Designing a Minibinder for an Actinomycete Nucleoside Deaminase

The binder covers a surface of this nucleoside deaminase formed by its N-terminal loop, the helix that follows, and an acidic helix near its C-terminus. The binder has 92 residues and meets this surface mainly through its first two helices. All structures and outcomes here are computed, and none is measured in an experiment.

Target sequence: MEFKVGQIFATDEEKLQVAIAEAHLGLAEGGIPIGAALFDDQGRLLGSGRNRRVQDGDASMHGETSAFRNAGRQRSYRKVTLATSLSPCWYCSGLIRQFGIGRVIVGDDKNFMGGQDWVAEHGAEVHVLNDPGLIEIMGEFIDANHELWFEDIGKD

Starting binder: GIKTYFKAFIKSLLMAYERNKNNPKKAKRVLERIYAEFEKIVAIAKRQAEEDGDISEEELKDVEEIEAFFDELRSLQEKGEYEKMIELMKKV

Each design is made from and compared with the parent, the best sequence so far. Mutations always belong to the binder.

Design 1. Would you expect Ile2Leu + Lys11Leu + Arg19Ser + Glu37Ile to destabilise the complex? Result: Yes, the predicted loss is large. In helix 1, Ser19 cannot replace the arginine's salt bridge to target Glu140. In helix 2, Ile37 still meets target Ile20 but gives up the glutamate's hydrogen bonds to His24 and the Leu134 backbone. These polar losses probably outweigh Leu2's added contact with target Met1, while Leu11 merely keeps the contact with target Ala28.

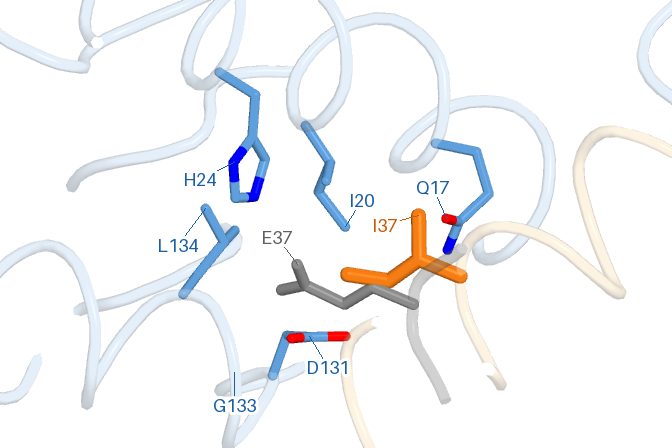
Glu37Ile near target Ile20, His24, Asp131 and Leu134, with the old side chain gray, the new one orange and target residues blue. Dashes in these pictures mark polar contacts in a single prediction; the text goes by what most predictions agree on, which may be fewer bonds.

Design 2. Is Phe9Leu + Met15Phe + Ile44Met + Arg47Lys better, worse or a tie? Result: Worse, by prediction. Met44 keeps the isoleucine's partners, and Lys47 preserves the salt bridge to target Glu14. The larger changes are in helix 1: Leu9 no longer reaches target Ile20, and Phe15 leaves target Leu27 for the acidic helix. Binder Tyr5 also loses target Glu2 and Phe3, so helix 1 may sit less well.

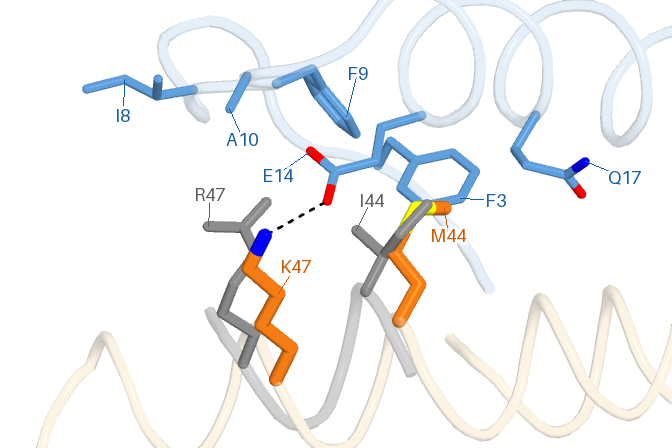
Ile44Met and Arg47Lys near target Phe3, Phe9, Glu14 and Gln17.

Design 3. Does Phe9Met + Ile41Gly hold the target more tightly? Result: Seemingly not; its modelled grip loosens. The parent's Ile41, in helix 2, rests against target Phe3, Gln17 and Ala21. Glycine has no side chain to fill that space and tends to weaken helices. Met9 also loses target Ile20, so either mutation could be responsible.

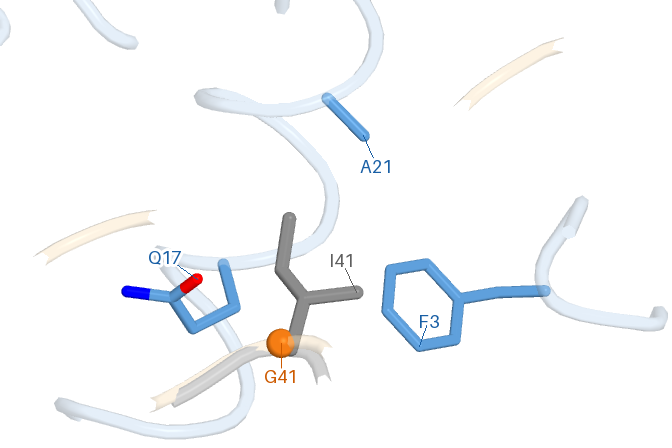
Ile41Gly near target Phe3, Gln17 and Ala21.

Design 4. Should Arg19Tyr + Arg47Leu make the complex less stable? Result: Yes, it is predicted to be much less stable. Both arginines pair with target glutamates, Arg19 with Glu140 and Arg47 with Glu14. The uncharged Tyr19 only grazes the target, and Leu47 finds no lasting partner. Lost charge pairing is the likely cause, though this design cannot say which bridge matters more.

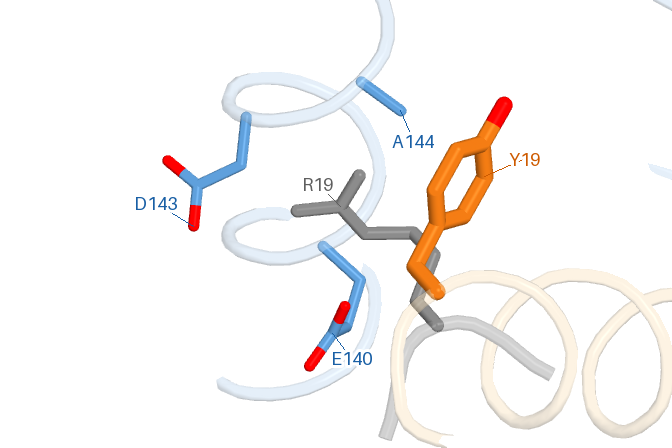
Arg19Tyr near target Glu140, Asp143 and Ala144.

Design 5. How would you tag Ile2Leu + Ile44Lys: better, worse or tie? Result: Far worse in the prediction, with no reliable binding arrangement to inspect. In the parent, Ile2 only brushes target Met1, whereas Ile44 in helix 2 lies against target Phe3, Phe9, Glu14 and Gln17. Placing a charge beside those aromatic rings is the more plausible problem.

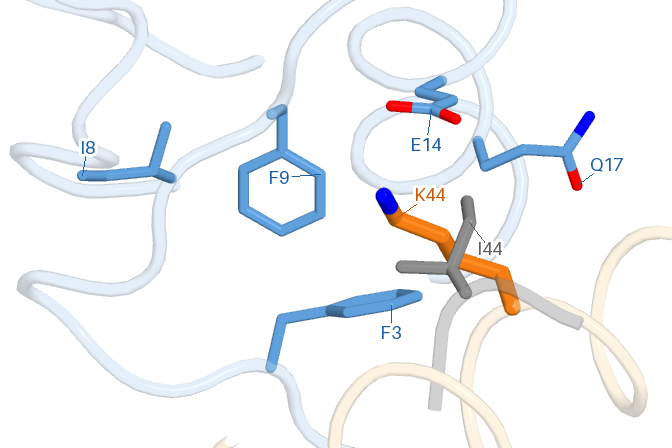
Ile44Lys with target Phe3, Phe9, Glu14 and Gln17.

Design 6. Does Arg47Gln + Gln48Leu tighten the hold on the target? Result: Seemingly yes; predicted binding improves. Late in helix 2, Leu48 trades the glutamine's hydrogen bond to the target Ile8 backbone for nonpolar contact with target Phe3 and Phe9, while still touching Gln7. Gln47 loses the bridge to target Glu14, so the added packing probably explains the gain. This also points to Arg19 as the costlier loss in design 4. Both mutations enter the new parent.

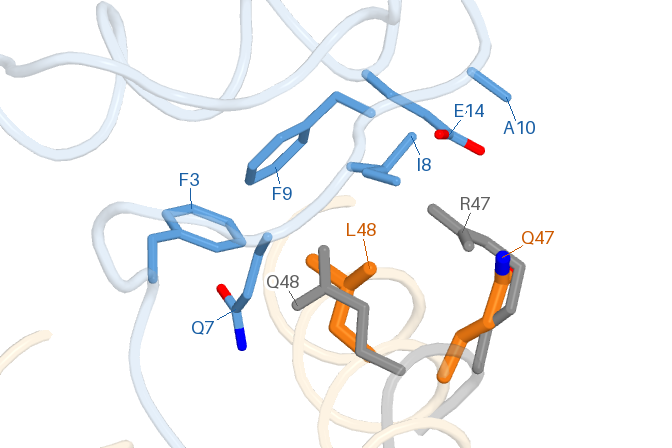
Gln48Leu and Arg47Gln near target Phe3, Gln7, Phe9 and Glu14.

Design 7. Would you expect Tyr5Phe + Phe9Val + Lys11Ser + Ser12Ala to destabilise the complex? Result: Yes, the predicted drop is large, and the binder's placement becomes uncertain. All four sites lie in helix 1. The mutations remove the hydroxyls of Tyr5 and Ser12, residues that hydrogen-bond to the target Phe3 backbone and His24 respectively. They also shorten side chains that meet target Ile20 and Ala28. Their separate effects remain unknown.

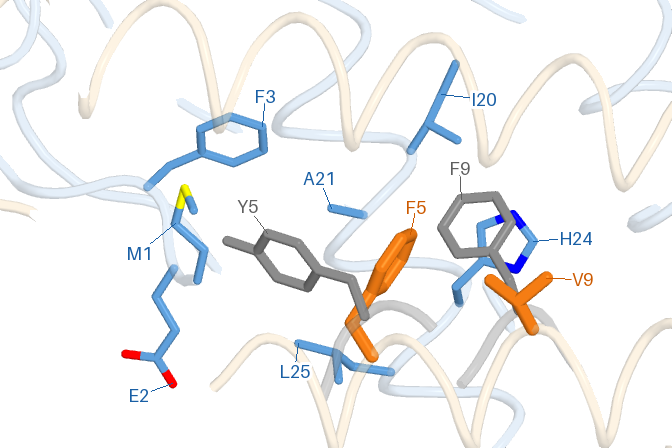
Tyr5Phe and Phe9Val with target Phe3, Ile20, His24 and Leu25.

Design 8. Is Arg33Tyr + Glu37Asp + Gln47Arg + Ile55Leu better, worse or a tie? Result: Better, by prediction. Arg47 restores the bridge to target Glu14, which may help, and Leu55 in the loop after helix 2 keeps touching target Met1. Yet Tyr33, still against target Pro132, loses the arginine's bridge to Glu136. The shorter Asp37 loses the glutamate's hydrogen bonds and stays near the like-charged target Asp131. The contacts therefore explain the gain only in part. All four mutations carry forward.

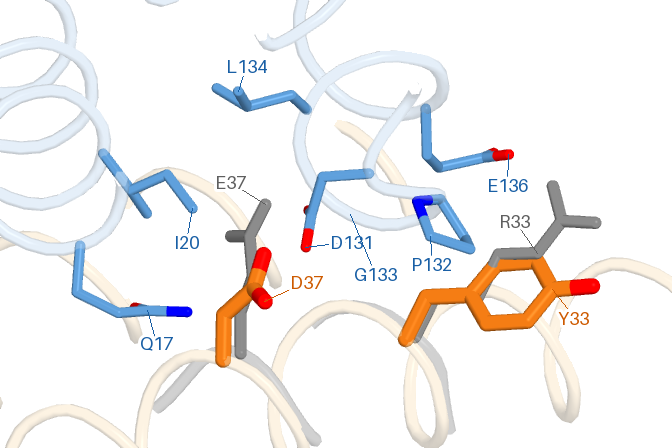
Glu37Asp and Arg33Tyr near target Ile20, Asp131, Pro132 and Glu136.

Design 9. Does Val30Ile + Ile44Leu grip the target more firmly? Result: Seemingly not; its predicted grip stays similar. Both helix 2 mutations are conservative. Ile30 still touches target Glu136, and Leu44 keeps the isoleucine's partners, including target Phe3 and Phe9. The parent stays.

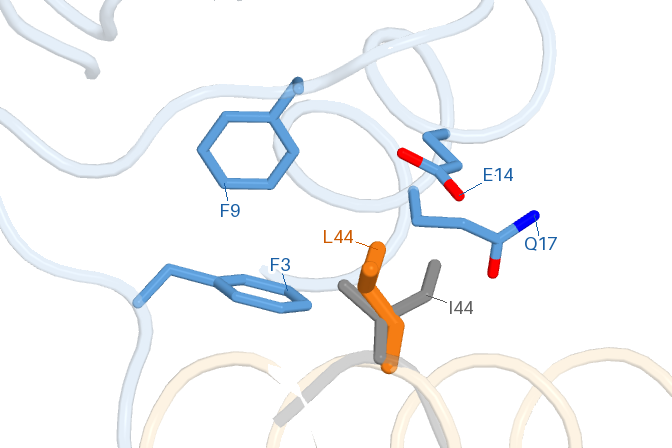
Ile44Leu near target Phe3, Phe9, Glu14 and Gln17.

Design 10. Should Ala16His + Lys26Arg + Asp37Thr + Leu55Trp make the complex less stable? Result: Yes, far less stable in the model. His16 adds a hydrogen bond to target Glu140, Arg26 extends its charge pairing to target Glu136, and Trp55 still meets target Met1. However, Thr37 has only glancing contacts, and binder Ile41 loses target Gln17. Position 37 is a suspect, as in design 1, but the contacts do not account for so large a drop.

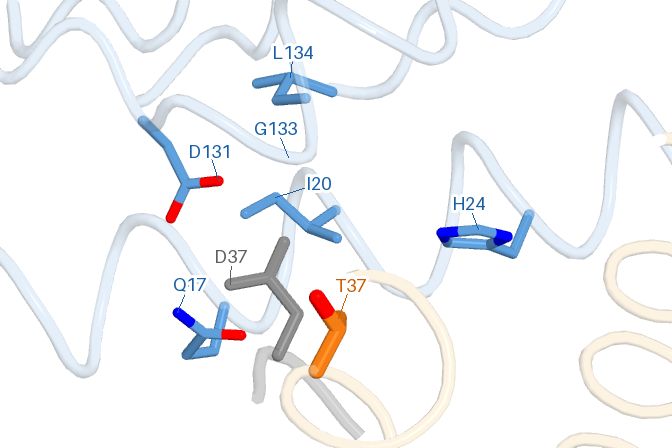
Asp37Thr near target Gln17, Ile20, His24 and Asp131.

Design 11. Which tag suits Ala8Leu + Ser12Gln + Lys40Arg + Leu48Ile: better, worse or tie? Result: Worse, by a wide predicted margin. The small Ala8 and Ser12 sit against target His24. Their larger replacements both leave it and meet target Ala28, suggesting that bulk displaces helix 1. Ile48 also loses target Phe3. A new salt bridge from Arg40 to target Asp131 does not compensate.

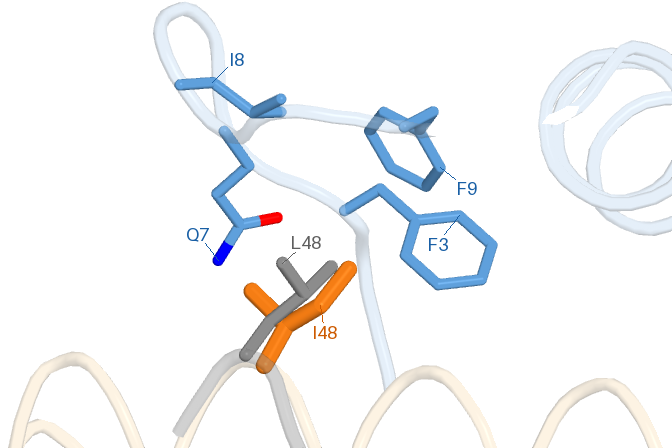
Leu48Ile near target Phe3, Gln7 and Phe9.

Design 12. Does Gly1Asp + Tyr33His + Ile34Lys + Glu59Gly hold the target more tightly? Result: Seemingly not; its predicted grip loosens greatly. His33 retains target Pro132, and the Asp1 backbone gains a hydrogen bond to target Glu2. But Lys34 puts a charge where isoleucine rested on the nonpolar target Ile137, and Gly59 in helix 3 loses the glutamate's hydrogen bond to the target Met1 backbone. Either could contribute.

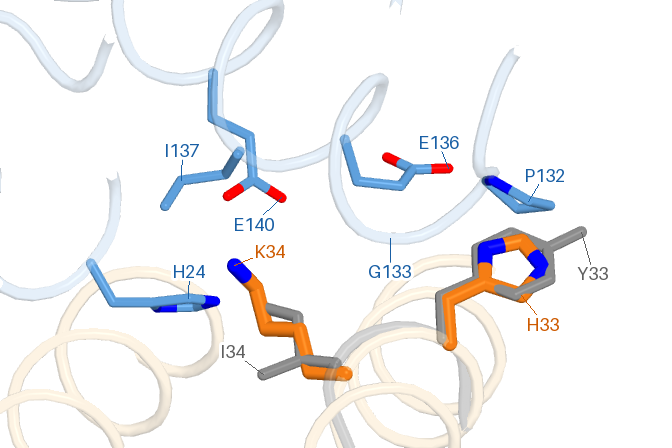
Tyr33His and Ile34Lys near target His24, Pro132 and Ile137.

Design 13. Would you expect Phe9Leu + Leu48Gln to destabilise the complex? Result: Yes, it is likely destabilised. Gln48 recovers its hydrogen bond to the target Ile8 backbone but gives up target Phe3 and Phe9. Binder Leu9 again misses target Ile20. This fits a preference for leucine at 48 and phenylalanine at 9, without separating the two.

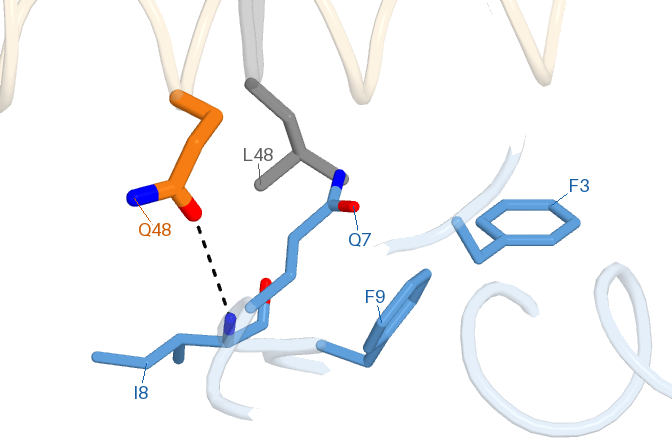
Leu48Gln near target Phe3, Gln7, Ile8 and Phe9.

Design 14. Is Lys40Ala + Ile44Leu better, worse or a tie? Result: A predicted tie. Ala40 all but loses the lysine's contact with target Gln17, while Leu44 again keeps the isoleucine's partners. The long side chain at 40 appears dispensable, and the parent stays.

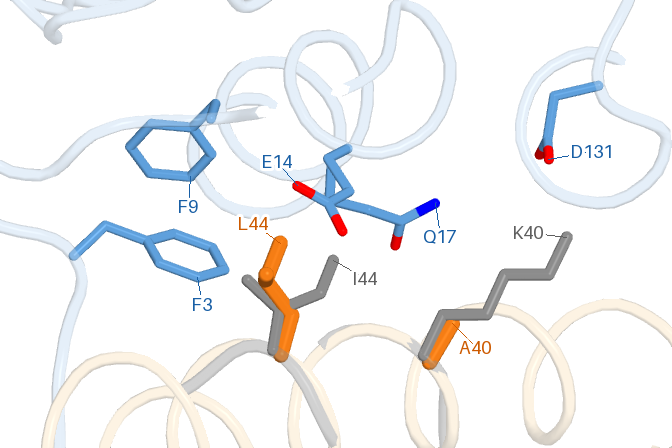
Ile44Leu and Lys40Ala near target Phe3, Phe9 and Gln17.

Design 15. Does Gly1Ser + Tyr33Asp tighten the hold on the target? Result: Seemingly not; its modelled grip is about the same. The Ser1 backbone hydrogen-bonds to target Glu2. Asp33 keeps touching target Pro132 but brings a like charge near Glu136. Position 33 may be forgiving, or the two effects may cancel. The parent stays.

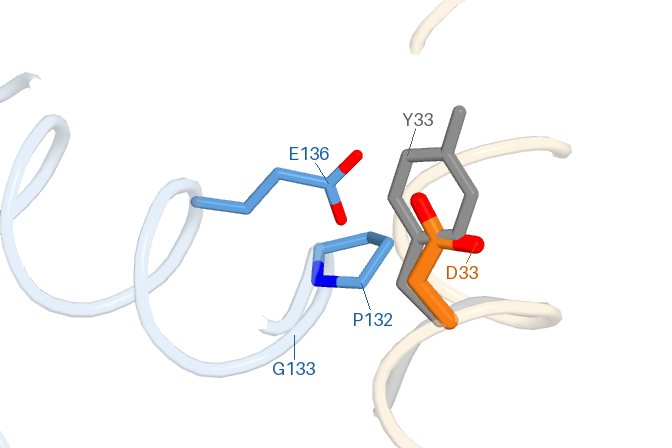
Tyr33Asp near target Pro132, Gly133 and Glu136.

The best overall is design 8, which differs from the start by Arg33Tyr + Glu37Asp + Gln48Leu + Ile55Leu. It is predicted to bind far better than the start, with a confidently modelled interface.

Final binder: GIKTYFKAFIKSLLMAYERNKNNPKKAKRVLEYIYADFEKIVAIAKRLAEEDGDLSEEELKDVEEIEAFFDELRSLQEKGEYEKMIELMKKV

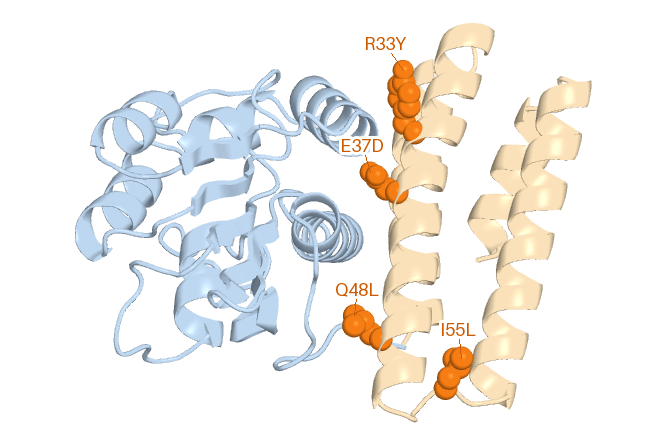
The final complex, with the target pale blue, the binder pale orange and the side chains that differ from the start as orange spheres.

What does this target want? Most mutations come in groups, so these preferences are inferences. The predictions favor nonpolar helix 2 side chains around target Phe3 and Phe9: Ile41, isoleucine or leucine at 44, and Leu48. They also favor Ile34 against target Ile137. On helix 1, they favor Tyr5 beside the target's N-terminus, Phe9 reaching target Ile20, and small residues at 8 and 12 against target His24.

Among charged residues, the predictions favor Arg19 facing target Glu140 and an acid at 37, despite the nearby target Asp131. Arg47 opposite target Glu14 may help but seems less essential, and positions 33 and 40 appear to allow some variety. The predictions argue against lysine at 34 or 44, glycine at 41, bulk at 8 and 12, and loss of the positive charge at 19.